# Side-chain substitutions in a minibinder against an ABM domain-containing protein

The site on this ABM domain-containing protein posed a mixed chemical problem. Its helices and strands presented nonpolar side chains alongside lysines, carboxylates and exposed backbone groups, so a binder had to cover greasy surface while accommodating polar groups that would otherwise interact with water.

Target sequence: MKIHLTVILKSKLDNIELFSSKLKDLVAQSTKELACLQYDLHQDKEDSSIFIFHETWKDKAGLDNHNQQTYIKEFFAAAKTLLEVEPIVYSTSRVE

Starting 64-residue minibinder: SSEDEFSDFMFYMSFMQRLVARGLASDASVEMLINEFEDFMKENPDDPEVQREGAAGLEKLKKQ

In silico complex, binder last:
Amino acid sequence: MKIHLTVILKSKLDNIELFSSKLKDLVAQSTKELACLQYDLHQDKEDSSIFIFHETWKDKAGLDNHNQQTYIKEFFAAAKTLLEVEPIVYSTSRVE
Amino acid sequence: SSEDEFSDFMFYMSFMQRLVARGLASDASVEMLINEFEDFMKENPDDPEVQREGAAGLEKLKKQ
């Protein structure tokens, strides 16, 4: 069963450009994974420190493998000091 | 450093614990996360922060 995630990330104000760059690198690497069906990065138009991922994964095993990748662990190590708050994650279903 | 490594680990683990609570992690992944907490605690037996945070993390993971 596919997994749909919406992830909300809020950068510290001084780190917006650096954080954006790291998120673009994350997109480039995540979309190479066969289980990654969607990995869209959006930025809020009113508050540029807010970034939103819309993700779709083939199944739980695919998402599990993604979260264990070295580049993911490296991203979290870097993000620890760049983020204003911890990431917010929604696991969602399409309505209709 | 060992403090930076634990701090980085705890930030990653906080995110993973939220995924576990939502049923988004495999049983094998949960076991690996438990082992990582246990390894940090065994390697830092006299560090009260590692012991406190490690024990709290293990409790959350084992709750399922």
């Amino acid at each position: 069963m596919k997994i749909h995630l919406t992830v909300i990330l809020k950068s510290k104000l001084d780190n917006i450009e650096l954080f954006s760059s790291k998120l673009k690198d994350l997109v480039a690497q995540s979309t190479k994974e066969l289980a990654c069906l969607q990995y869209d990065l959006h930025q809020d138009k009113e508050d540029s420190s807010i970034f939103i991922f819309h993700e779709t994964w083939k199944d739980k095993a695919g998402l599990d493998n993604h979260n264990q990748q070295t580049y993911i662990k490296e991203f979290f190590a870097a993000a620890k000091t760049l983020l204003e708050v911890e990431p917010i994650v929604y696991s969602t279903s399409r309505v209709e | 450093s060992s403090e930076d490594e634990f701090s980085d680990f705890m930030f990653y683990m906080s995110f993973m614990q939220r995924l576990v609570a939502r049923g988004l992690a495999s049983d094998a992944s949960v076991e690996m996360l438990i082992n990582e907490f246990e390894d940090f605690m065994k390697e830092n037996p006299d560090d009260p922060e590692v012991q406190r945070e490690g024990a709290a993390g293990l409790e959350k993971l084992k709750k399922q």

All structures, and all gains, losses and unchanged outcomes, were computational estimates rather than measurements. Each variant was made from, and compared with, the best design up to that point, called the working design.

## The first helix and the adjoining loop and helix

The variant changing arginine 18 and leucine 24 to tryptophan was expected to bind much more weakly than the starting design. In the binder's first helix, Arg18 had formed a salt bridge with target Glu86 and a hydrogen bond to the target's Pro87 backbone, while Leu24 in the loop lay against target Ile3 and Ser91. The variant could not be placed reliably, and neither substitution could be blamed alone.

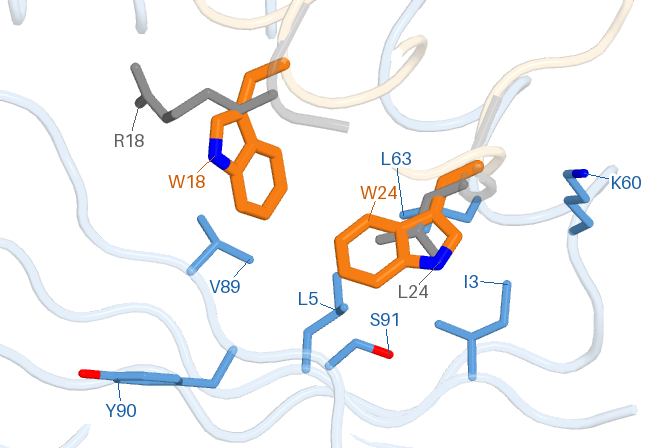
Arginine 18 and leucine 24 to tryptophan, with old side chains gray, new ones orange and target residues, including Ile3, Val89 and Ser91, blue. Dashes in these pictures mark polar contacts in a single prediction; the text follows the consensus of the predictions, so the two can differ.

For tyrosine 12 to tryptophan, the predicted outcome was a gain of affinity. Both rings hydrogen-bonded to the backbone of target Asn67 and rested on target Lys73 and Phe76, but the larger indole also reached target Gln68. That added coverage apparently outweighed the loss of binder Ser29's hydrogen bond to the same glutamine. Trp12 was carried forward.

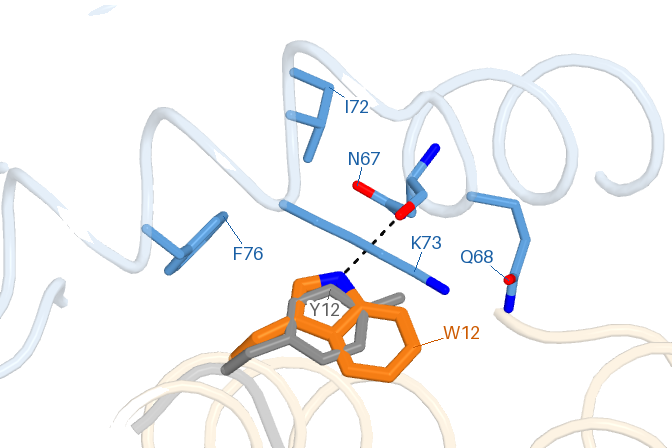
Tyrosine 12 to tryptophan, beside target Asn67, Gln68, Lys73 and Phe76.

Changing leucine 19 and serine 26 to histidine yielded a binder predicted to grip far less firmly. Leu19 had only grazed target Asn67 and Val89, whereas Ser26 had hydrogen-bonded to target Asp64 through both backbone and side chain. Disturbing that pairing may have mattered, but no dependable model of the complex emerged.

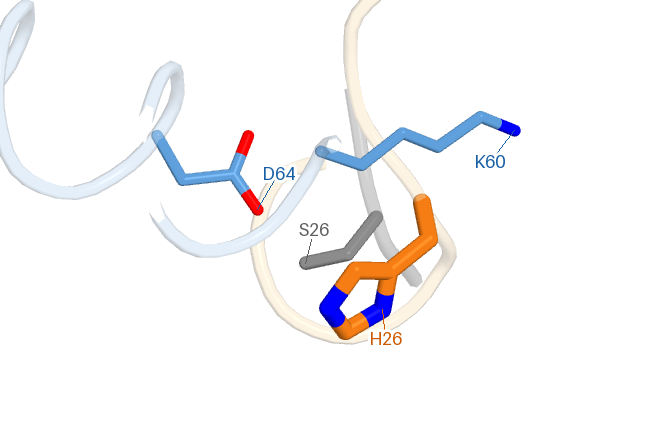
Serine 26 to histidine, laid onto the earlier design's pose near target Lys60 and Asp64.

With tryptophan 12 to tyrosine and serine 29 to phenylalanine, the modelled complex was about as tight as before. Tyr12 gave up contact with target Gln68, while Phe29, in the binder's second helix, extended from target Asp64 to Asn67 and Gln68. The new ring may have compensated for the smaller one at position 12. Neither substitution was kept.

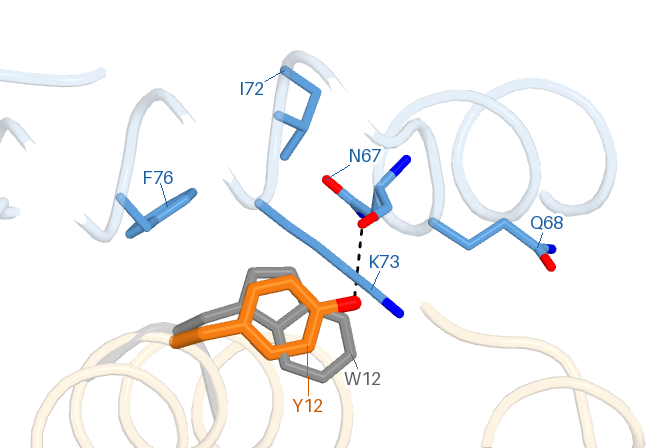
Tryptophan 12 to tyrosine, beside target Asn67, Gln68, Lys73 and Phe76.

## Charged and aromatic positions along the first helix

For aspartate 4 to glutamate with arginine 18 to threonine, computed binding strength shrank sharply. Either acid at position 4 only brushed target Lys80. Thr18, however, made no lasting contact in place of arginine's bonds to target Glu86 and Pro87, suggesting that lost reach and charge were the larger cost.

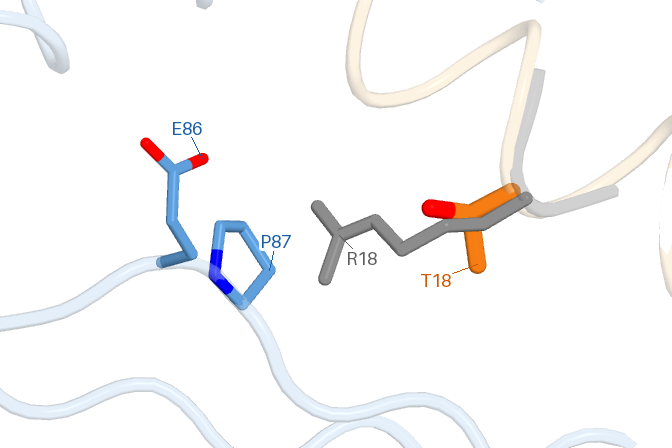
Arginine 18 to threonine, near target Glu86 and Pro87.

The variant combining phenylalanine 11 to tryptophan with tryptophan 12 to threonine was expected to bind far more weakly. Phe11 had nestled among target Phe76, Ala79, Lys80 and Leu83, and Trp12 had also covered target Phe76. Enlarging one ring and removing its neighbour plausibly spoiled this fit, although the variant's placement was too uncertain to show how.

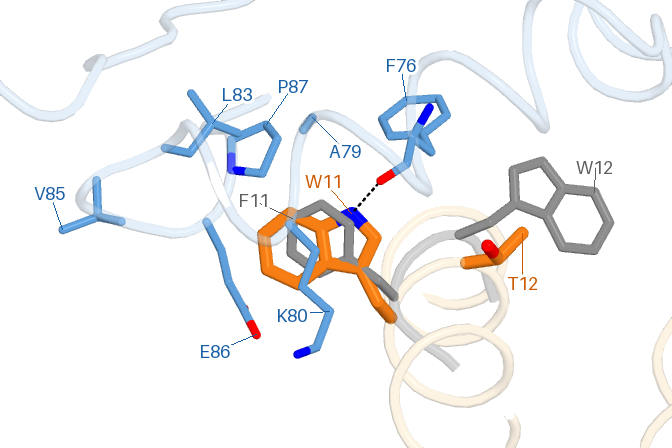
Phenylalanine 11 to tryptophan and tryptophan 12 to threonine, near target Phe76, Ala79, Lys80 and Leu83.

For aspartate 8 to glycine, the prediction was a large loss of affinity. Asp8 had rested on target Ala77 and formed a salt bridge with target Lys80. Glycine scarcely reached either, and binder Ser7 also lost its hydrogen bond to that lysine. The missing charge pair probably mattered, perhaps compounded by glycine's low helix propensity.

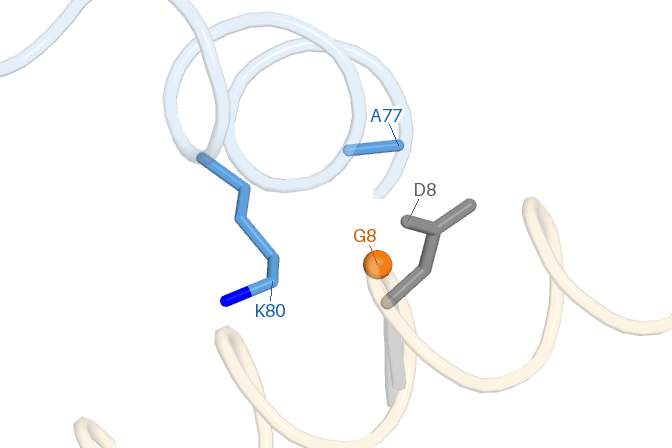
Aspartate 8 to glycine, near target Ala77 and Lys80.

Phenylalanine 11 to leucine gave a binder with a much weaker predicted grip. Leucine retained target Phe76 and Ala79 and touched Glu86, but released Lys80 and Leu83. Binder Asp8 also lost its salt bridge and its contact with target Ala77, suggesting that the flat ring helped position neighbouring interactions.

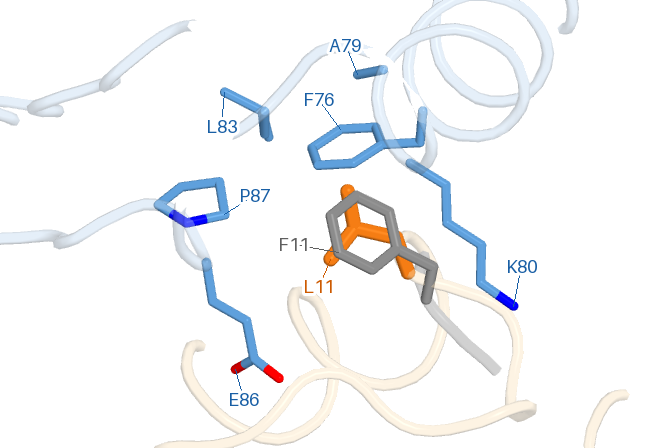
Phenylalanine 11 to leucine, among target Phe76, Ala79, Lys80, Leu83 and Glu86.

## Positions facing the target's strands, and the binder's loop

The complex bearing phenylalanine 15 to tryptophan and arginine 22 to lysine was predicted to be tighter. Trp15 preserved contacts with target Phe76, Pro87 and Val89, reached Val7, and hydrogen-bonded to Asn67, which a phenyl ring cannot do. Arg22 had by then only skimmed target Val89 and Ser91, whereas Lys22 lay against that valine and hydrogen-bonded to its backbone. Either substitution could have contributed, and both entered the working design.

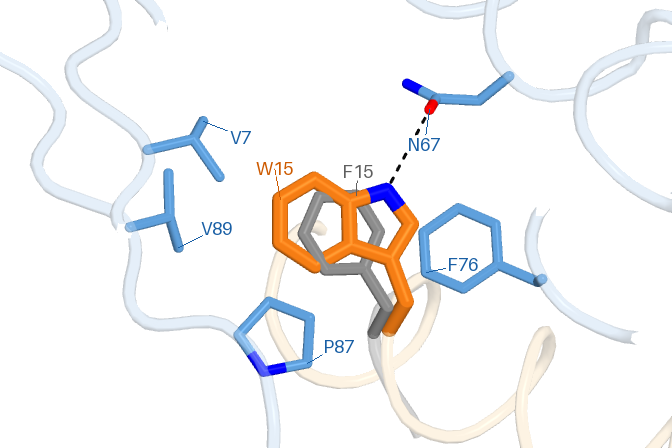
Phenylalanine 15 to tryptophan, among target Val7, Asn67, Phe76, Pro87 and Val89.

With leucine 24 to valine, predicted binding strength fell. Valine kept contact with target Ile3 but exchanged Ser91 for Leu63, and the salt bridge between binder Glu36 and target Lys73 disappeared. The shorter side chain may have seated the binder differently in this background.

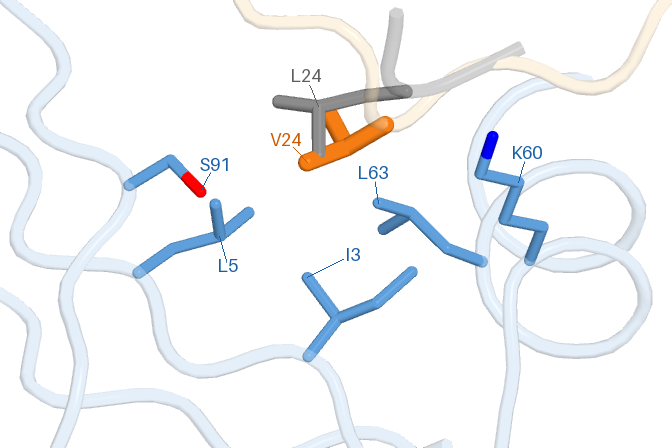
Leucine 24 to valine, near target Ile3, Leu63 and Ser91.

The variant pairing tryptophan 15 to phenylalanine with leucine 24 to valine was expected to bind about as tightly as the working design. Phe15 relinquished target Val7 and Asn67, and Val24 again traded target Ser91 for Leu63, though binder Glu36 kept its salt bridge. The local contacts did not explain why valine was tolerated here. The pair was not adopted.

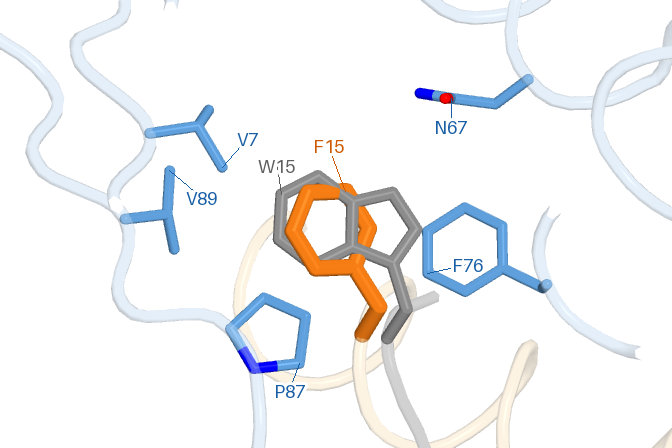
Tryptophan 15 to phenylalanine, among target Val7, Asn67, Phe76, Pro87 and Val89.

For alanine 25 to valine, essentially no change in affinity was predicted. Both side chains made only glancing contact with target Lys60 and Asp64, so the extra bulk presumably buried little. New contacts from binder Leu19 to target Val89 and binder Ser29 to target Asp64 brought no evident benefit, and alanine stayed.

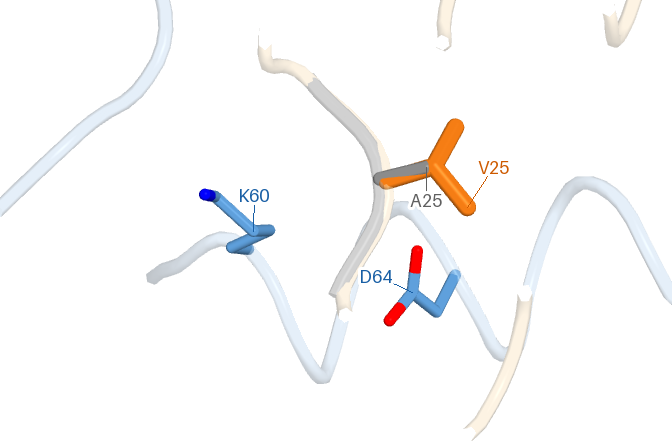
Alanine 25 to valine, near target Lys60 and Asp64.

Aspartate 8 to glycine with alanine 25 to valine yielded a binder predicted to hold less firmly. Val25 remained peripheral, while target Lys80 again lost its salt bridge to binder Asp8 and its hydrogen bond to binder Ser7. Since the valine alone had been neutral, glycine was the likely cause.

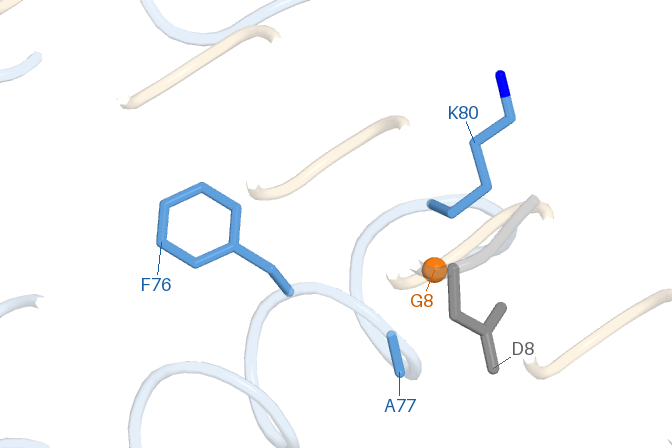
Aspartate 8 to glycine, beside target Phe76, Ala77 and Lys80.

With lysine 22 to glutamate and leucine 24 to isoleucine, the modelled complex was much looser. Isoleucine preserved leucine's contacts with target Ile3 and Ser91, but Glu22 found no stable partner. A carboxylate cannot donate the hydrogen bond that lysine had offered the backbone of target Val89, making position 22 the likelier source of the loss.

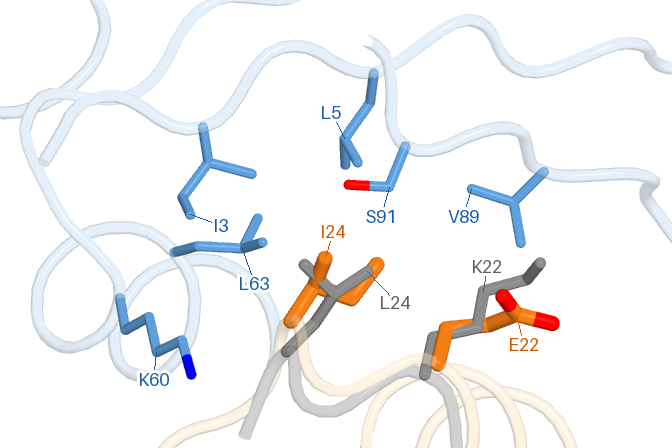
Lysine 22 to glutamate and leucine 24 to isoleucine, near target Ile3, Val89 and Ser91.

## Positions facing the target's helices

For serine 26 to tyrosine with methionine 32 to threonine, computed binding strength dropped steeply. Tyr26 lay across target Lys60, Ala61 and Asp64 without serine's hydrogen bonds, and Thr32 hardly reached target Gln68, on which methionine had rested. Binder Lys22 also lost its bond to the target backbone. The added packing apparently could not offset these combined losses.

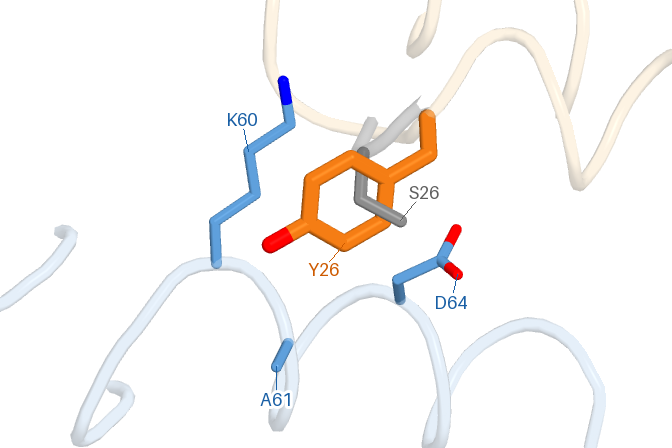
Serine 26 to tyrosine, beside target Lys60, Ala61 and Asp64.

The aspartate 8 to tyrosine variant was expected to bind much more weakly. Tyrosine still touched target Ala77, but the salt bridge to target Lys80 vanished, as did binder Ser7's hydrogen bond. A large and a tiny neutral residue had now both fared poorly, pointing to charge as the important property.

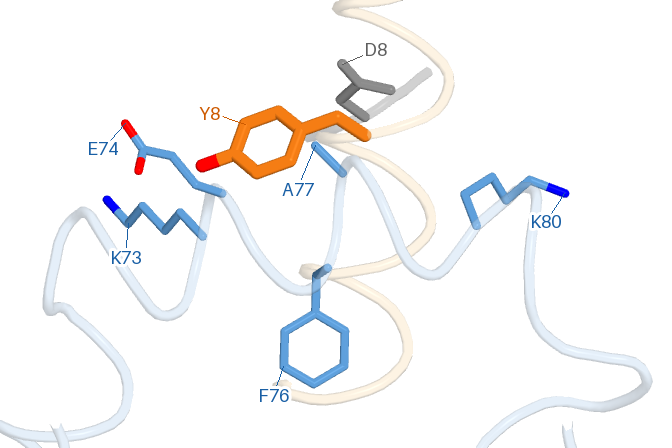
Aspartate 8 to tyrosine, near target Lys73, Ala77 and Lys80.

For phenylalanine 11 to isoleucine with serine 29 to threonine, the predicted outcome was reduced affinity. Ile11 kept target Phe76 and Lys80 but lost Ala79 and Leu83, and binder Glu36 lost its salt bridge. Thr29 hydrogen-bonded to target Asp64 and Gln68, where serine had simply touched Asp64. As with leucine, an aliphatic residue seemed a poor replacement for Phe11, although its effect was not isolated.

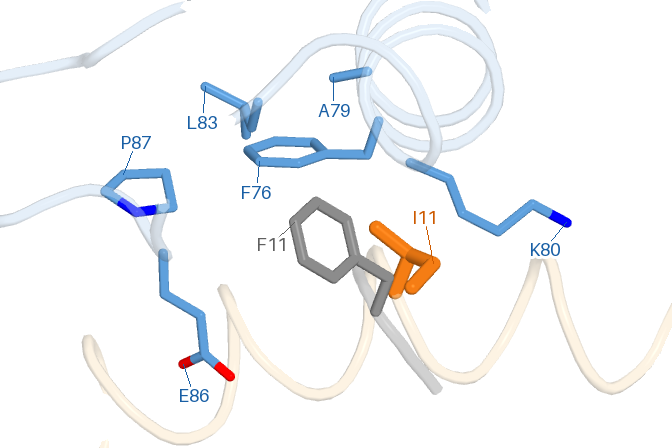
Phenylalanine 11 to isoleucine, among target Phe76, Ala79, Lys80 and Leu83.

Tryptophan 12 to glutamine produced a binder predicted to grip far less firmly. Gln12 only brushed target Asn67 and Lys73, forfeiting the backbone hydrogen bond and the packing against target Gln68 and Phe76. Glutamine can also donate hydrogen bonds, so this position probably benefited from a donor held on a broad, rigid ring.

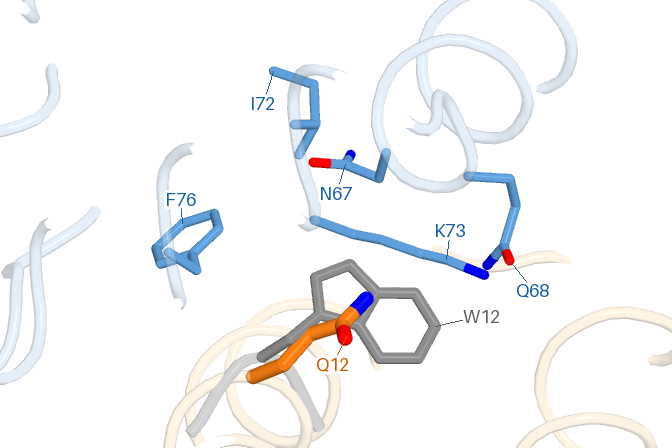
Tryptophan 12 to glutamine, beside target Asn67, Gln68, Lys73 and Phe76.

## The interface as a whole

The best design carried tyrosine 12 to tryptophan, phenylalanine 15 to tryptophan and arginine 22 to lysine. It was predicted to bind far better than the starting design, with a confidently modelled interface.

Final sequence: SSEDEFSDFMFWMSWMQRLVAKGLASDASVEMLINEFEDFMKENPDDPEVQREGAAGLEKLKKQ

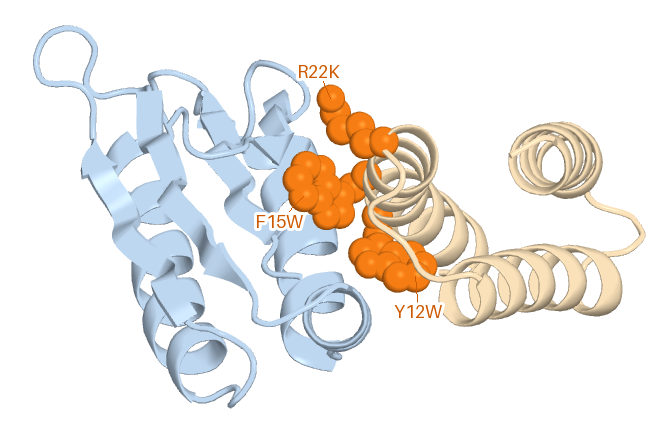
The final complex, with the target pale blue, the binder pale orange and side chains differing from the start as orange spheres.

The predictions favored aromatic residues at binder positions 11, 12 and 15, gathered around target Phe76. Phenylalanine suited 11 and tryptophan suited 12, while the advantage of tryptophan at 15 was less certain. Around this core, they favored an acid at 8 for target Lys80, long basic donors at 18 and 22 for the backbone of target Pro87 and Val89, leucine at 24 against target Ile3, and serine at 26 for target Asp64. The evidence for 18, 22 and 26 came only from paired substitutions, and positions 25 and 29 appeared more tolerant.

The predictions argued against neutralizing position 8 or removing the rings at 11 and 12 and, more tentatively, against shortening 18, reversing the charge at 22 or placing a bulky ring at 26.